User: The target is a DUF4265 domain-containing protein from Catellatospora, and the binder is a 63-residue minibinder.
Target sequence: MFELDEDPNRIALAYREEDGQVFREIVAARRLPGGLIELLSSPGLVMGCAEGDVIILEGMGFQVVRRGPNLCVQAYADPQFTDEVIDRFTAAFAGIGGRVDAPEHRQFVVVTVAADAGTGAVEAIMEELAAGVPGLEWQFGNAAH
Starting binder, our first template: MSSYLRRIIITAEIALKMAKEYQKENGISSSSKVIVEDSNGKFGIIVENIEALEKLLKELKSL

Here is the predicted structure of the unmutated complex.
Amino acid sequence: MFELDEDPNRIALAYREEDGQVFREIVAARRLPGGLIELLSSPGLVMGCAEGDVIILEGMGFQVVRRGPNLCVQAYADPQFTDEVIDRFTAAFAGIGGRVDAPEHRQFVVVTVAADAGTGAVEAIMEELAAGVPGLEWQFGNAAH
Amino acid sequence: MSSYLRRIIITAEIALKMAKEYQKENGISSSSKVIVEDSNGKFGIIVENIEALEKLLKELKSL
């Protein structure tokens, strides 16, 4: 059986408890003393955190105890993104240092970018991409404030 | 429907699709825990129970 608790380089995250959790997302992470966990990648599905955040696991969810320096963007397409569209994301975010990641199944894209770039710059890029990708859905994964 | 609810529905649909494809390819019971990940281990999901996720998704879509 696969056991993530024994893998020092990954963790499983769930939505907050009141959201009716029935799945978890595997995310790269570094385990720290005192039960702290530093995220080494941004989730594509679970909201509330981004790469560089330090979290603790609580119940079925987690709490961010120290926000890191990044914003993340979560984008979805049906049935999936094409490699052409992913290349357009990569080109569009290159100018502000954004890193674009996508799983092999291509059903989502996650972009990690320094928060100092500002939400306005990210919104402008995403509005342009959305104009060219019918049915694109997107949000900030961690920009609640 | 609220944007928050829509996001939950979209992400649950993605997780369910991944789990069902894995289940079909490997002949796994829907009552089993399913772990699906990329070949490089960078992305993955864990579905505790496919039928429970299907039921939850149906309920959310009815709101």
What does the site look like?

Advisor: It mixes greasy and charged surface. Target strands supply F23, I26 and Y76 along with R10, R24 and E137; a target helix adds E18, D19 and V22; loops add F2, L45, P103 and E104. The binder's helix 1 lies over F23, L45 and Y76, its strand 2 pairs with the target strand at R24 and I26, and its helix 2 reaches V22. None of these binders has been made or tested: structures and binding effects alike are computed.

User: Trial 1. Say we engineer R6Q and I14Q in helix 1 and I35F in strand 1 into the binder. Gain, loss, or no real change in binding?

Advisor: A large predicted loss, so the template stays. In the template, R6 forms a salt bridge with the target's E137, I14 packs against target residues L45, Y76 and Q107, and I35 touches the target's F2. The model finds no reliable placement for the variant, so its new contacts can't be read. One likely factor is that glutamine, being uncharged, cannot replace the salt bridge from position 6.

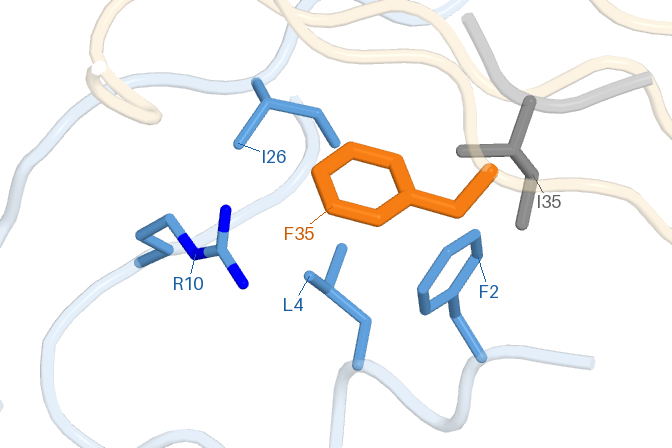
Close-up of the binder edit I35F near target residues F2, L4, R10 and I26, with the old side chain gray, the new one orange and the target blue. Throughout, dashed lines are the polar contacts of just the one model drawn; a bond that most other predictions lack is treated as absent in the text.

User: Trial 2 puts S39R in a binder loop. Is the variant better or worse at binding the target than the template?

Advisor: It is predicted to be worse, and the template stays. S39 hydrogen-bonds to the target's E104, partly through its own backbone. R39 swaps that for a salt bridge with E104, which suits the charges. However, the binder shifts, and R7 and L53 lose their contacts with the target's M47 and V22. Perhaps the new charge pair doesn't repay those losses.

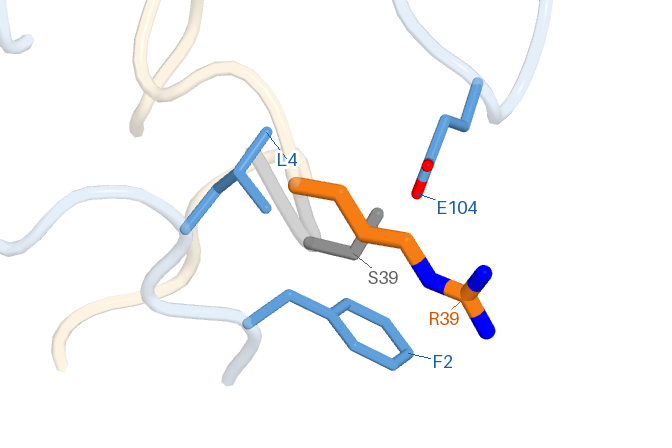
Close-up of the binder edit S39R near target residues F2, L4 and E104.

User: Trial 3 is at the same position. Good or bad for binding: S39N?

Advisor: Bad, by a large predicted margin; the template is unchanged. N39 keeps the hydrogen bonds to the target's E104 and even packs against it. Yet the binder shifts, with R7 leaving target residues M47 and Q139 for Y76. The contacts at position 39 don't explain the size of the loss.

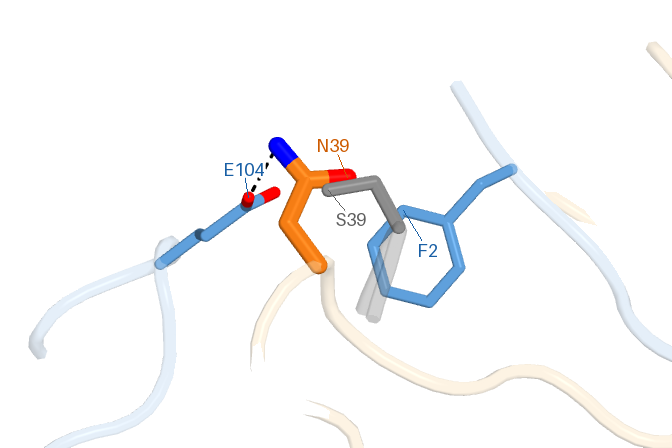
Close-up of the binder edit S39N near target residues F2 and E104.

User: Trial 4 combines R6E and I10F in helix 1, I35E in strand 1 and I46V in strand 2. For my report, what is the expected effect on binding?

Advisor: Expected to diminish it greatly, so the template stays. E6 loses the salt bridge with the target's E137 and finds no steady partner. F10 moves from target residues Y76 and E137 to P79 and Q107. E35 touches F2 and I26, while V46 keeps its backbone pairing with the target's R24 but loses L4. The binder shifts too. A plausible contributor is repulsion between E6 and E137, both negative, though the four edits can't be separated.

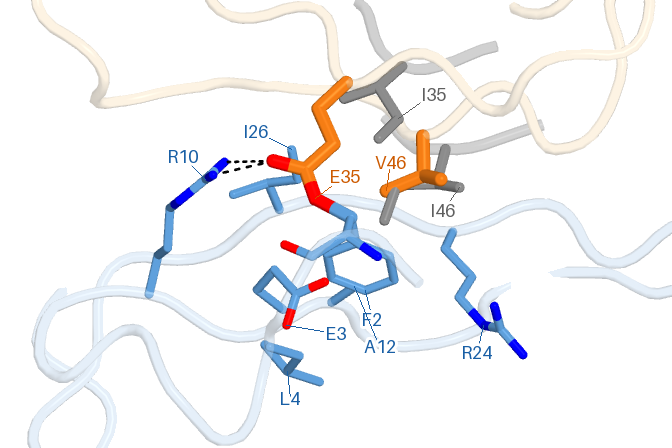
Close-up of the binder edits I46V and I35E near target residues F2, L4, R10, R24 and I26.

User: Trial 5 makes L56Y in helix 2. Gain, loss, or no real change?

Advisor: A predicted gain, and L56Y joins the template. L56 only packs against the target's V22. Y56 keeps that contact and adds hydrogen bonds to the target's R16 and D19. Tyrosine probably suits this spot because it offers both an aromatic ring and a polar hydroxyl, where greasy and charged residues meet.

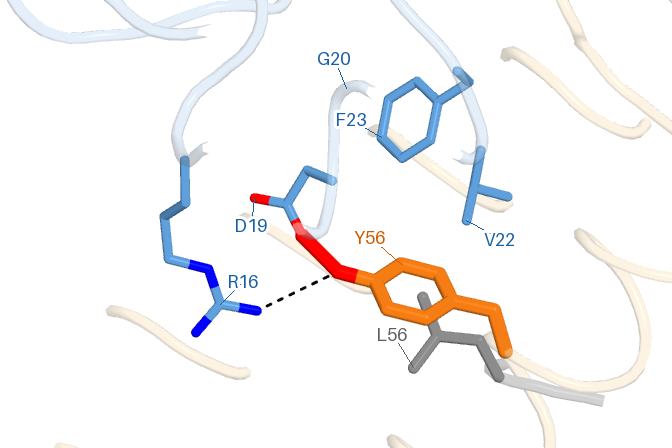
Close-up of the binder edit L56Y near target residues R16, D19, V22 and F23.

User: Trial 6 takes that template and adds Y4F, T11V and K17E, all in helix 1. Is it better or worse than the template?

Advisor: Much worse, by prediction, so the edits are dropped. F4 loses the target's R16, and V11 trades L45 for Q107 and F108. K17 had hydrogen-bonded to Q107 and to the backbone of P79 on the target; E17 holds nothing steadily. The binder also shifts. Losing the lysine's polar contacts may contribute, but no single edit can be blamed.

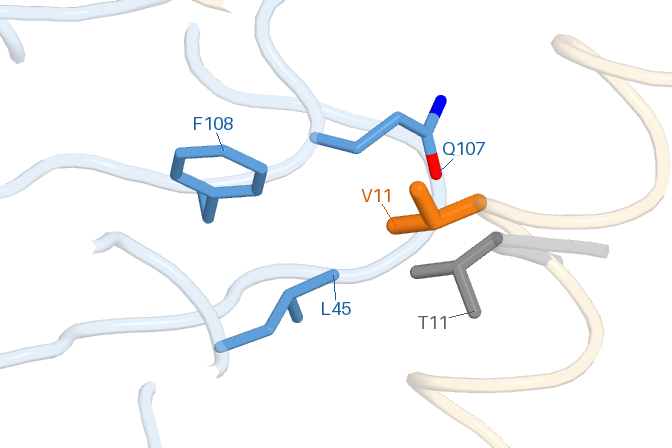
Close-up of the binder edit T11V near target residues L45, Q107 and F108, with the old binder laid onto the new pose.

User: Trial 7 has I10V in helix 1, E48M in a loop and L53I in helix 2. Good or bad for binding?

Advisor: Bad, with a large predicted loss; the template stays. V10 leaves the target's Y76 for Q107. E48 had a salt bridge with the target's R24 and backbone pairing with V22; M48 has neither and rests on F2. I53 makes only slight contact with the target around F23, where L53 had packed well. Uncharged methionine cannot keep the salt bridge, which may matter, but the edits came together and the binder shifts.

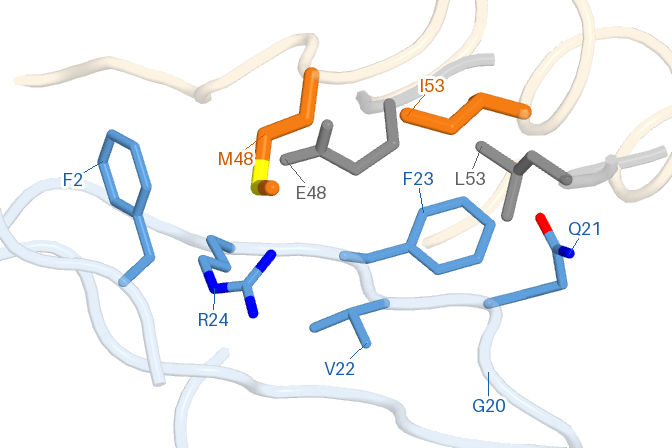
Close-up of the binder edits E48M and L53I near target residues F2, V22, F23 and R24.

User: Trial 8 tests E48Q alone. What is the expected effect on binding?

Advisor: Expected to diminish it greatly, so E48 stays. Q48 still packs against the target's V22, but both the backbone pairing there and the salt bridge with R24 disappear. Farther away, K17 loses its contacts with target residues P79 and Q107. My inference is that position 48 suffers when it has neither the charge contact nor the pairing.

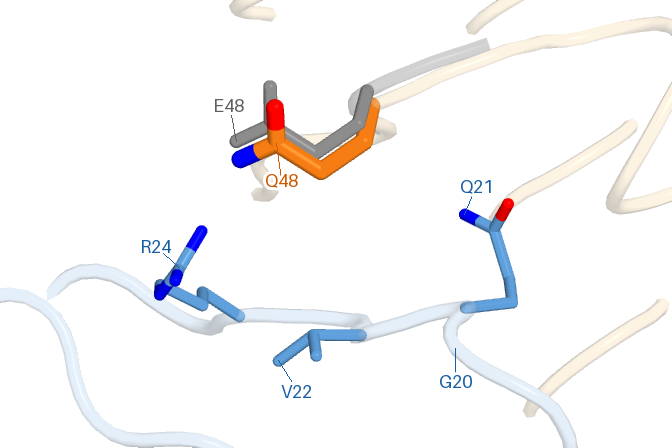
Close-up of the binder edit E48Q near target residues Q21, V22 and R24.

User: Say trial 9 engineers I8R, E13K and M18A into helix 1 and F43M into a loop. Gain, loss, or no real change?

Advisor: A predicted gain, and all four edits enter the template. I8 packed on the target's Y15; R8 instead forms a salt bridge with E17. K13 and A18 make only faint contact, and M43 keeps most of F43's greasy contacts, including the target's D101, P103 and F108. The opposite charges of R8 and E17 offer a likely reason, but the edits aren't tested apart.

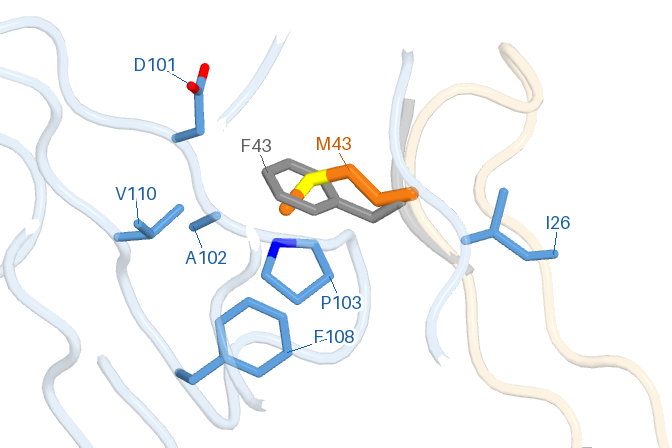
Close-up of the binder edit F43M near target residues D101, A102, P103, F108 and V110.

User: Trial 10 adds T11K and K17V in helix 1 and I45W in strand 2. Is it better or worse than the template?

Advisor: Much worse, by prediction; none is kept. K11 actually gains contact, packing on the target's Y76 as well as Y15 and L45. V17, though, loses K17's hydrogen bond to the backbone of the target's P79, and W45 moves from L45 to H105. Valine's side chain cannot hydrogen-bond, which may be part of the cost.

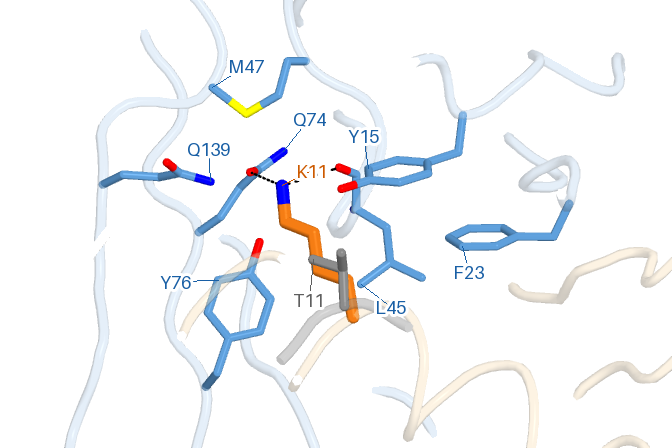
Close-up of the binder edit T11K near target residues Y15, L45, M47 and Y76.

User: Trial 11 brings I10K in helix 1 with D38N and E48K in loops. Good or bad for binding?

Advisor: Good, by prediction, and all three edits join the template. K10 still packs on the target's Y76 and adds a salt bridge with E137. N38 gives up some contacts near P103 and E104, but removes a negative charge beside negative E104. K48 gives up the salt bridge with the target's R24, yet packs on F2 and V22 and pairs with V22 through its backbone. Better charge matching at 10 and 38 is a reasonable inference, though the credit can't be divided.

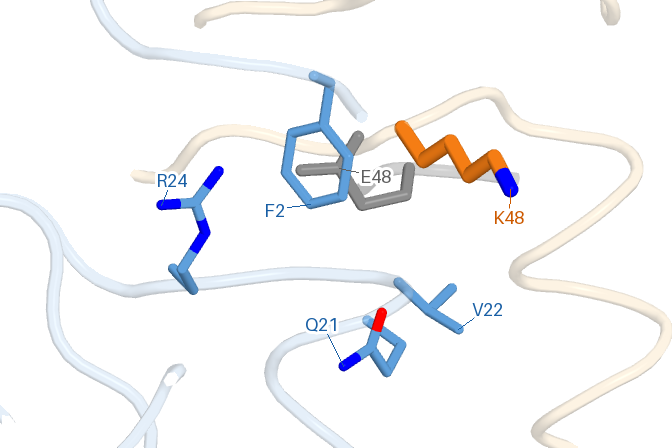
Close-up of the binder edit E48K near target residues F2, Q21, V22 and R24.

User: Trial 12 tries R8F and I14F in helix 1, plus K48E, which restores the original loop residue. What is the expected effect on binding?

Advisor: Expected to diminish it greatly; the template stays. There R8 has a salt bridge with the target's D19, I14 packs on L45, Y76 and Q107, and K48 pairs with V22. No reliable placement emerges for the variant, so what replaces these is unknown. Phenylalanine cannot keep R8's salt bridge, which may contribute.

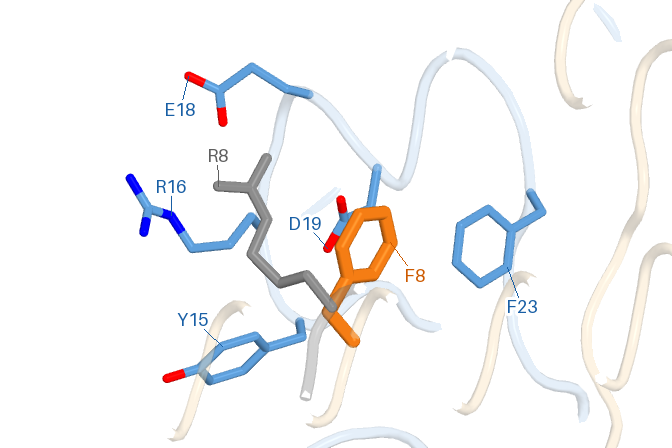
Close-up of the binder edit R8F near target residues Y15, R16 and D19, with the variant laid onto the earlier design's pose.

User: Say trial 13 engineers R7S and K17Y into helix 1 and G44Y into strand 2. Gain, loss, or no real change?

Advisor: A large predicted loss, and nothing carries forward. R7 packs on the target's M47 and Q139, K17 reaches P79 and Q107, and G44 pairs with I26 through its backbone. Again the model can't place the variant dependably. Tyrosine's bulk may be hard to fit where glycine has no side chain, but the trial doesn't isolate it.

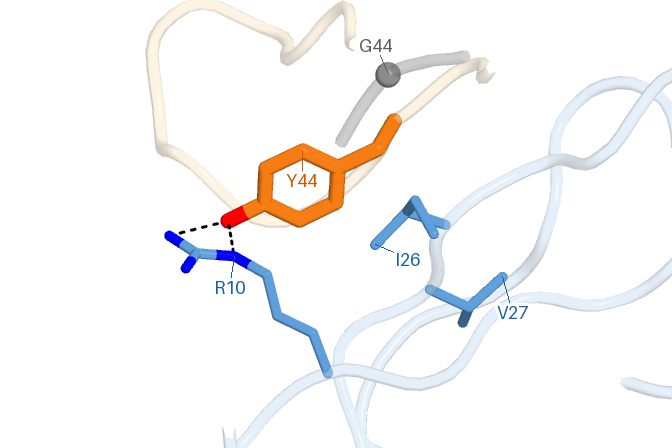
Close-up of the binder edit G44Y near target residues R10, I26 and V27.

User: Trial 14 combines T11V and K17E in helix 1, K48P in the loop and L53A in helix 2. Is it better or worse than the template?

Advisor: Much worse, by prediction, so the template holds. V11 keeps target residues F23 and L45 and adds Y15. The other three weaken: E17 hardly meets Q107, P48 loses its pairing with the target's V22, and A53 has only a faint touch on V22. Alanine is smaller than leucine, which probably explains the thinner contact at 53, but not necessarily the whole loss.

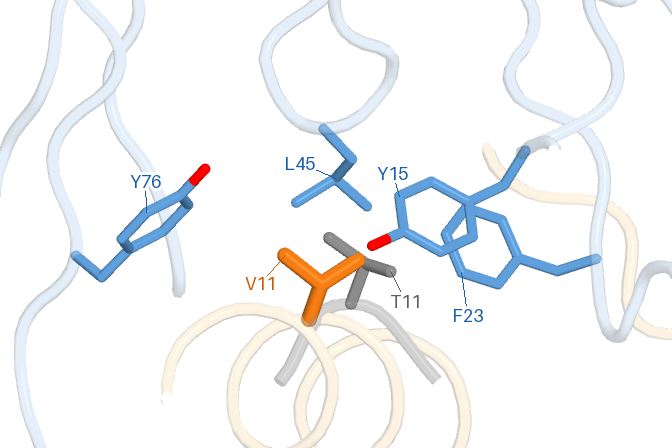
Close-up of the binder edit T11V near target residues Y15, F23, L45 and Y76.

User: Trial 15 is a single edit in helix 1. Good or bad for binding: A12F?

Advisor: Bad, by prediction; A12 stays. F12 still packs on the target's F23 and adds D19, but L53 and Y56 in helix 2 both lose F23. The larger ring may be crowding them out.

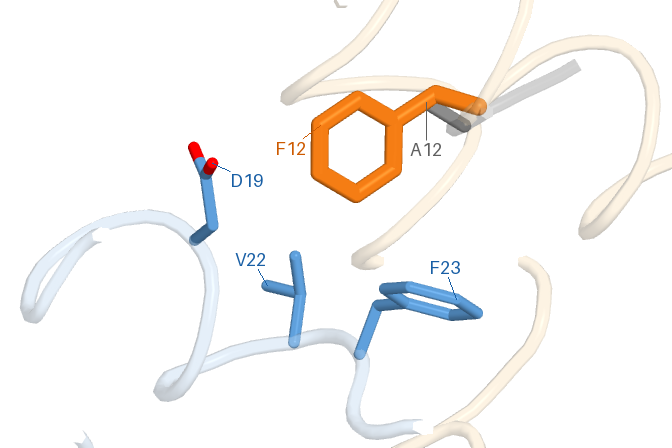
Close-up of the binder edit A12F near target residues D19, V22 and F23.

User: Trial 16 has A12S in helix 1, K33P in a loop and L53I in helix 2. What is the expected effect on binding?

Advisor: Expected to diminish it, and the template stays. S12 and I53 make only weak contact with the target's F23, where A12 and L53 pack properly. P33 loses K33's hydrogen bond to the backbone of the target's E3. Proline's side chain cannot form such a bond, a possible part of the loss.

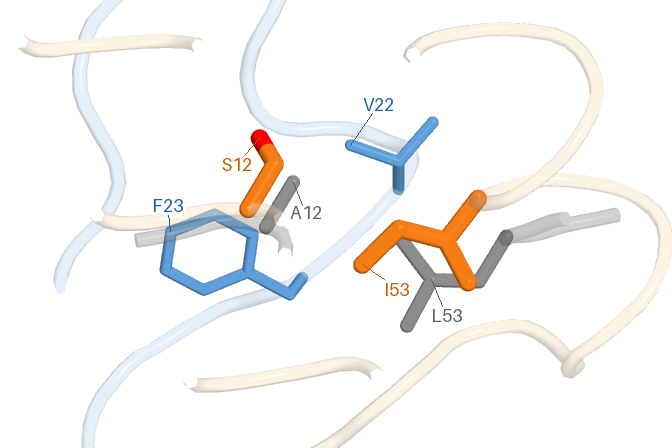
Close-up of the binder edits L53I and A12S near target residues V22 and F23.

User: So which design is best overall?

Advisor: The template from trial 11, carrying L56Y, I8R, E13K, M18A, F43M, I10K, D38N and E48K. It is predicted to bind far better than the start, with a clearly defined interface.
Best design: MSSYLRRRIKTAKIALKAAKEYQKENGISSSSKVIVENSNGKMGIIVKNIEALEKYLKELKSL

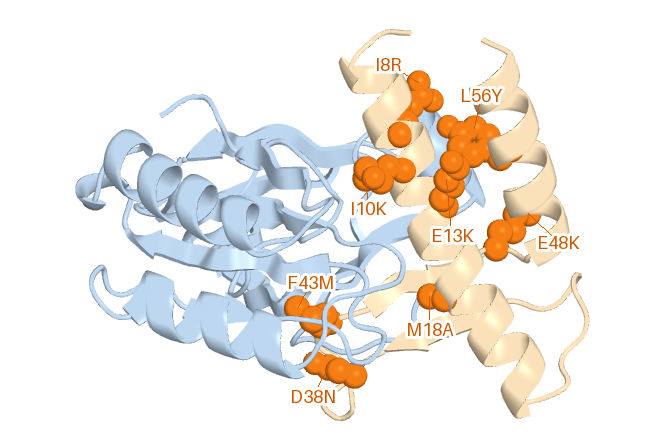
The whole complex, target pale blue and binder pale orange, with side chains that differ from the start shown as orange spheres.

User: What does this target want from a binder?

Advisor: The predictions favor these choices:

Along helix 1, use positive side chains at 8 and 10, facing the target's acidic D19 and E137, and lysine at 17, near P79 and Q107. Every replacement of K17 comes with a large loss, though always alongside other edits. Keep 12 small: phenylalanine alone is worse there. I14 covers the target's L45 and Y76, and both of its replacements sit in losing combinations.

In helix 2, tyrosine at 56 is the clearest single improvement, joining greasy contact with V22 to hydrogen bonds. Leucine at 53 looks preferable to isoleucine or alanine, though neither is tested alone.

In the loops, keep serine at 39, since arginine and asparagine each fail alone, even with good contacts to E104. At 48, lysine comes with a gain, while glutamine alone costs a lot. Asparagine at 38 avoids placing a negative charge beside E104. Glycine at 44 seems the safe choice for pairing with I26.

Avoid acidic residues facing E137, and don't judge an edit by its new contact alone: several losing variants gain one while contacts elsewhere slip.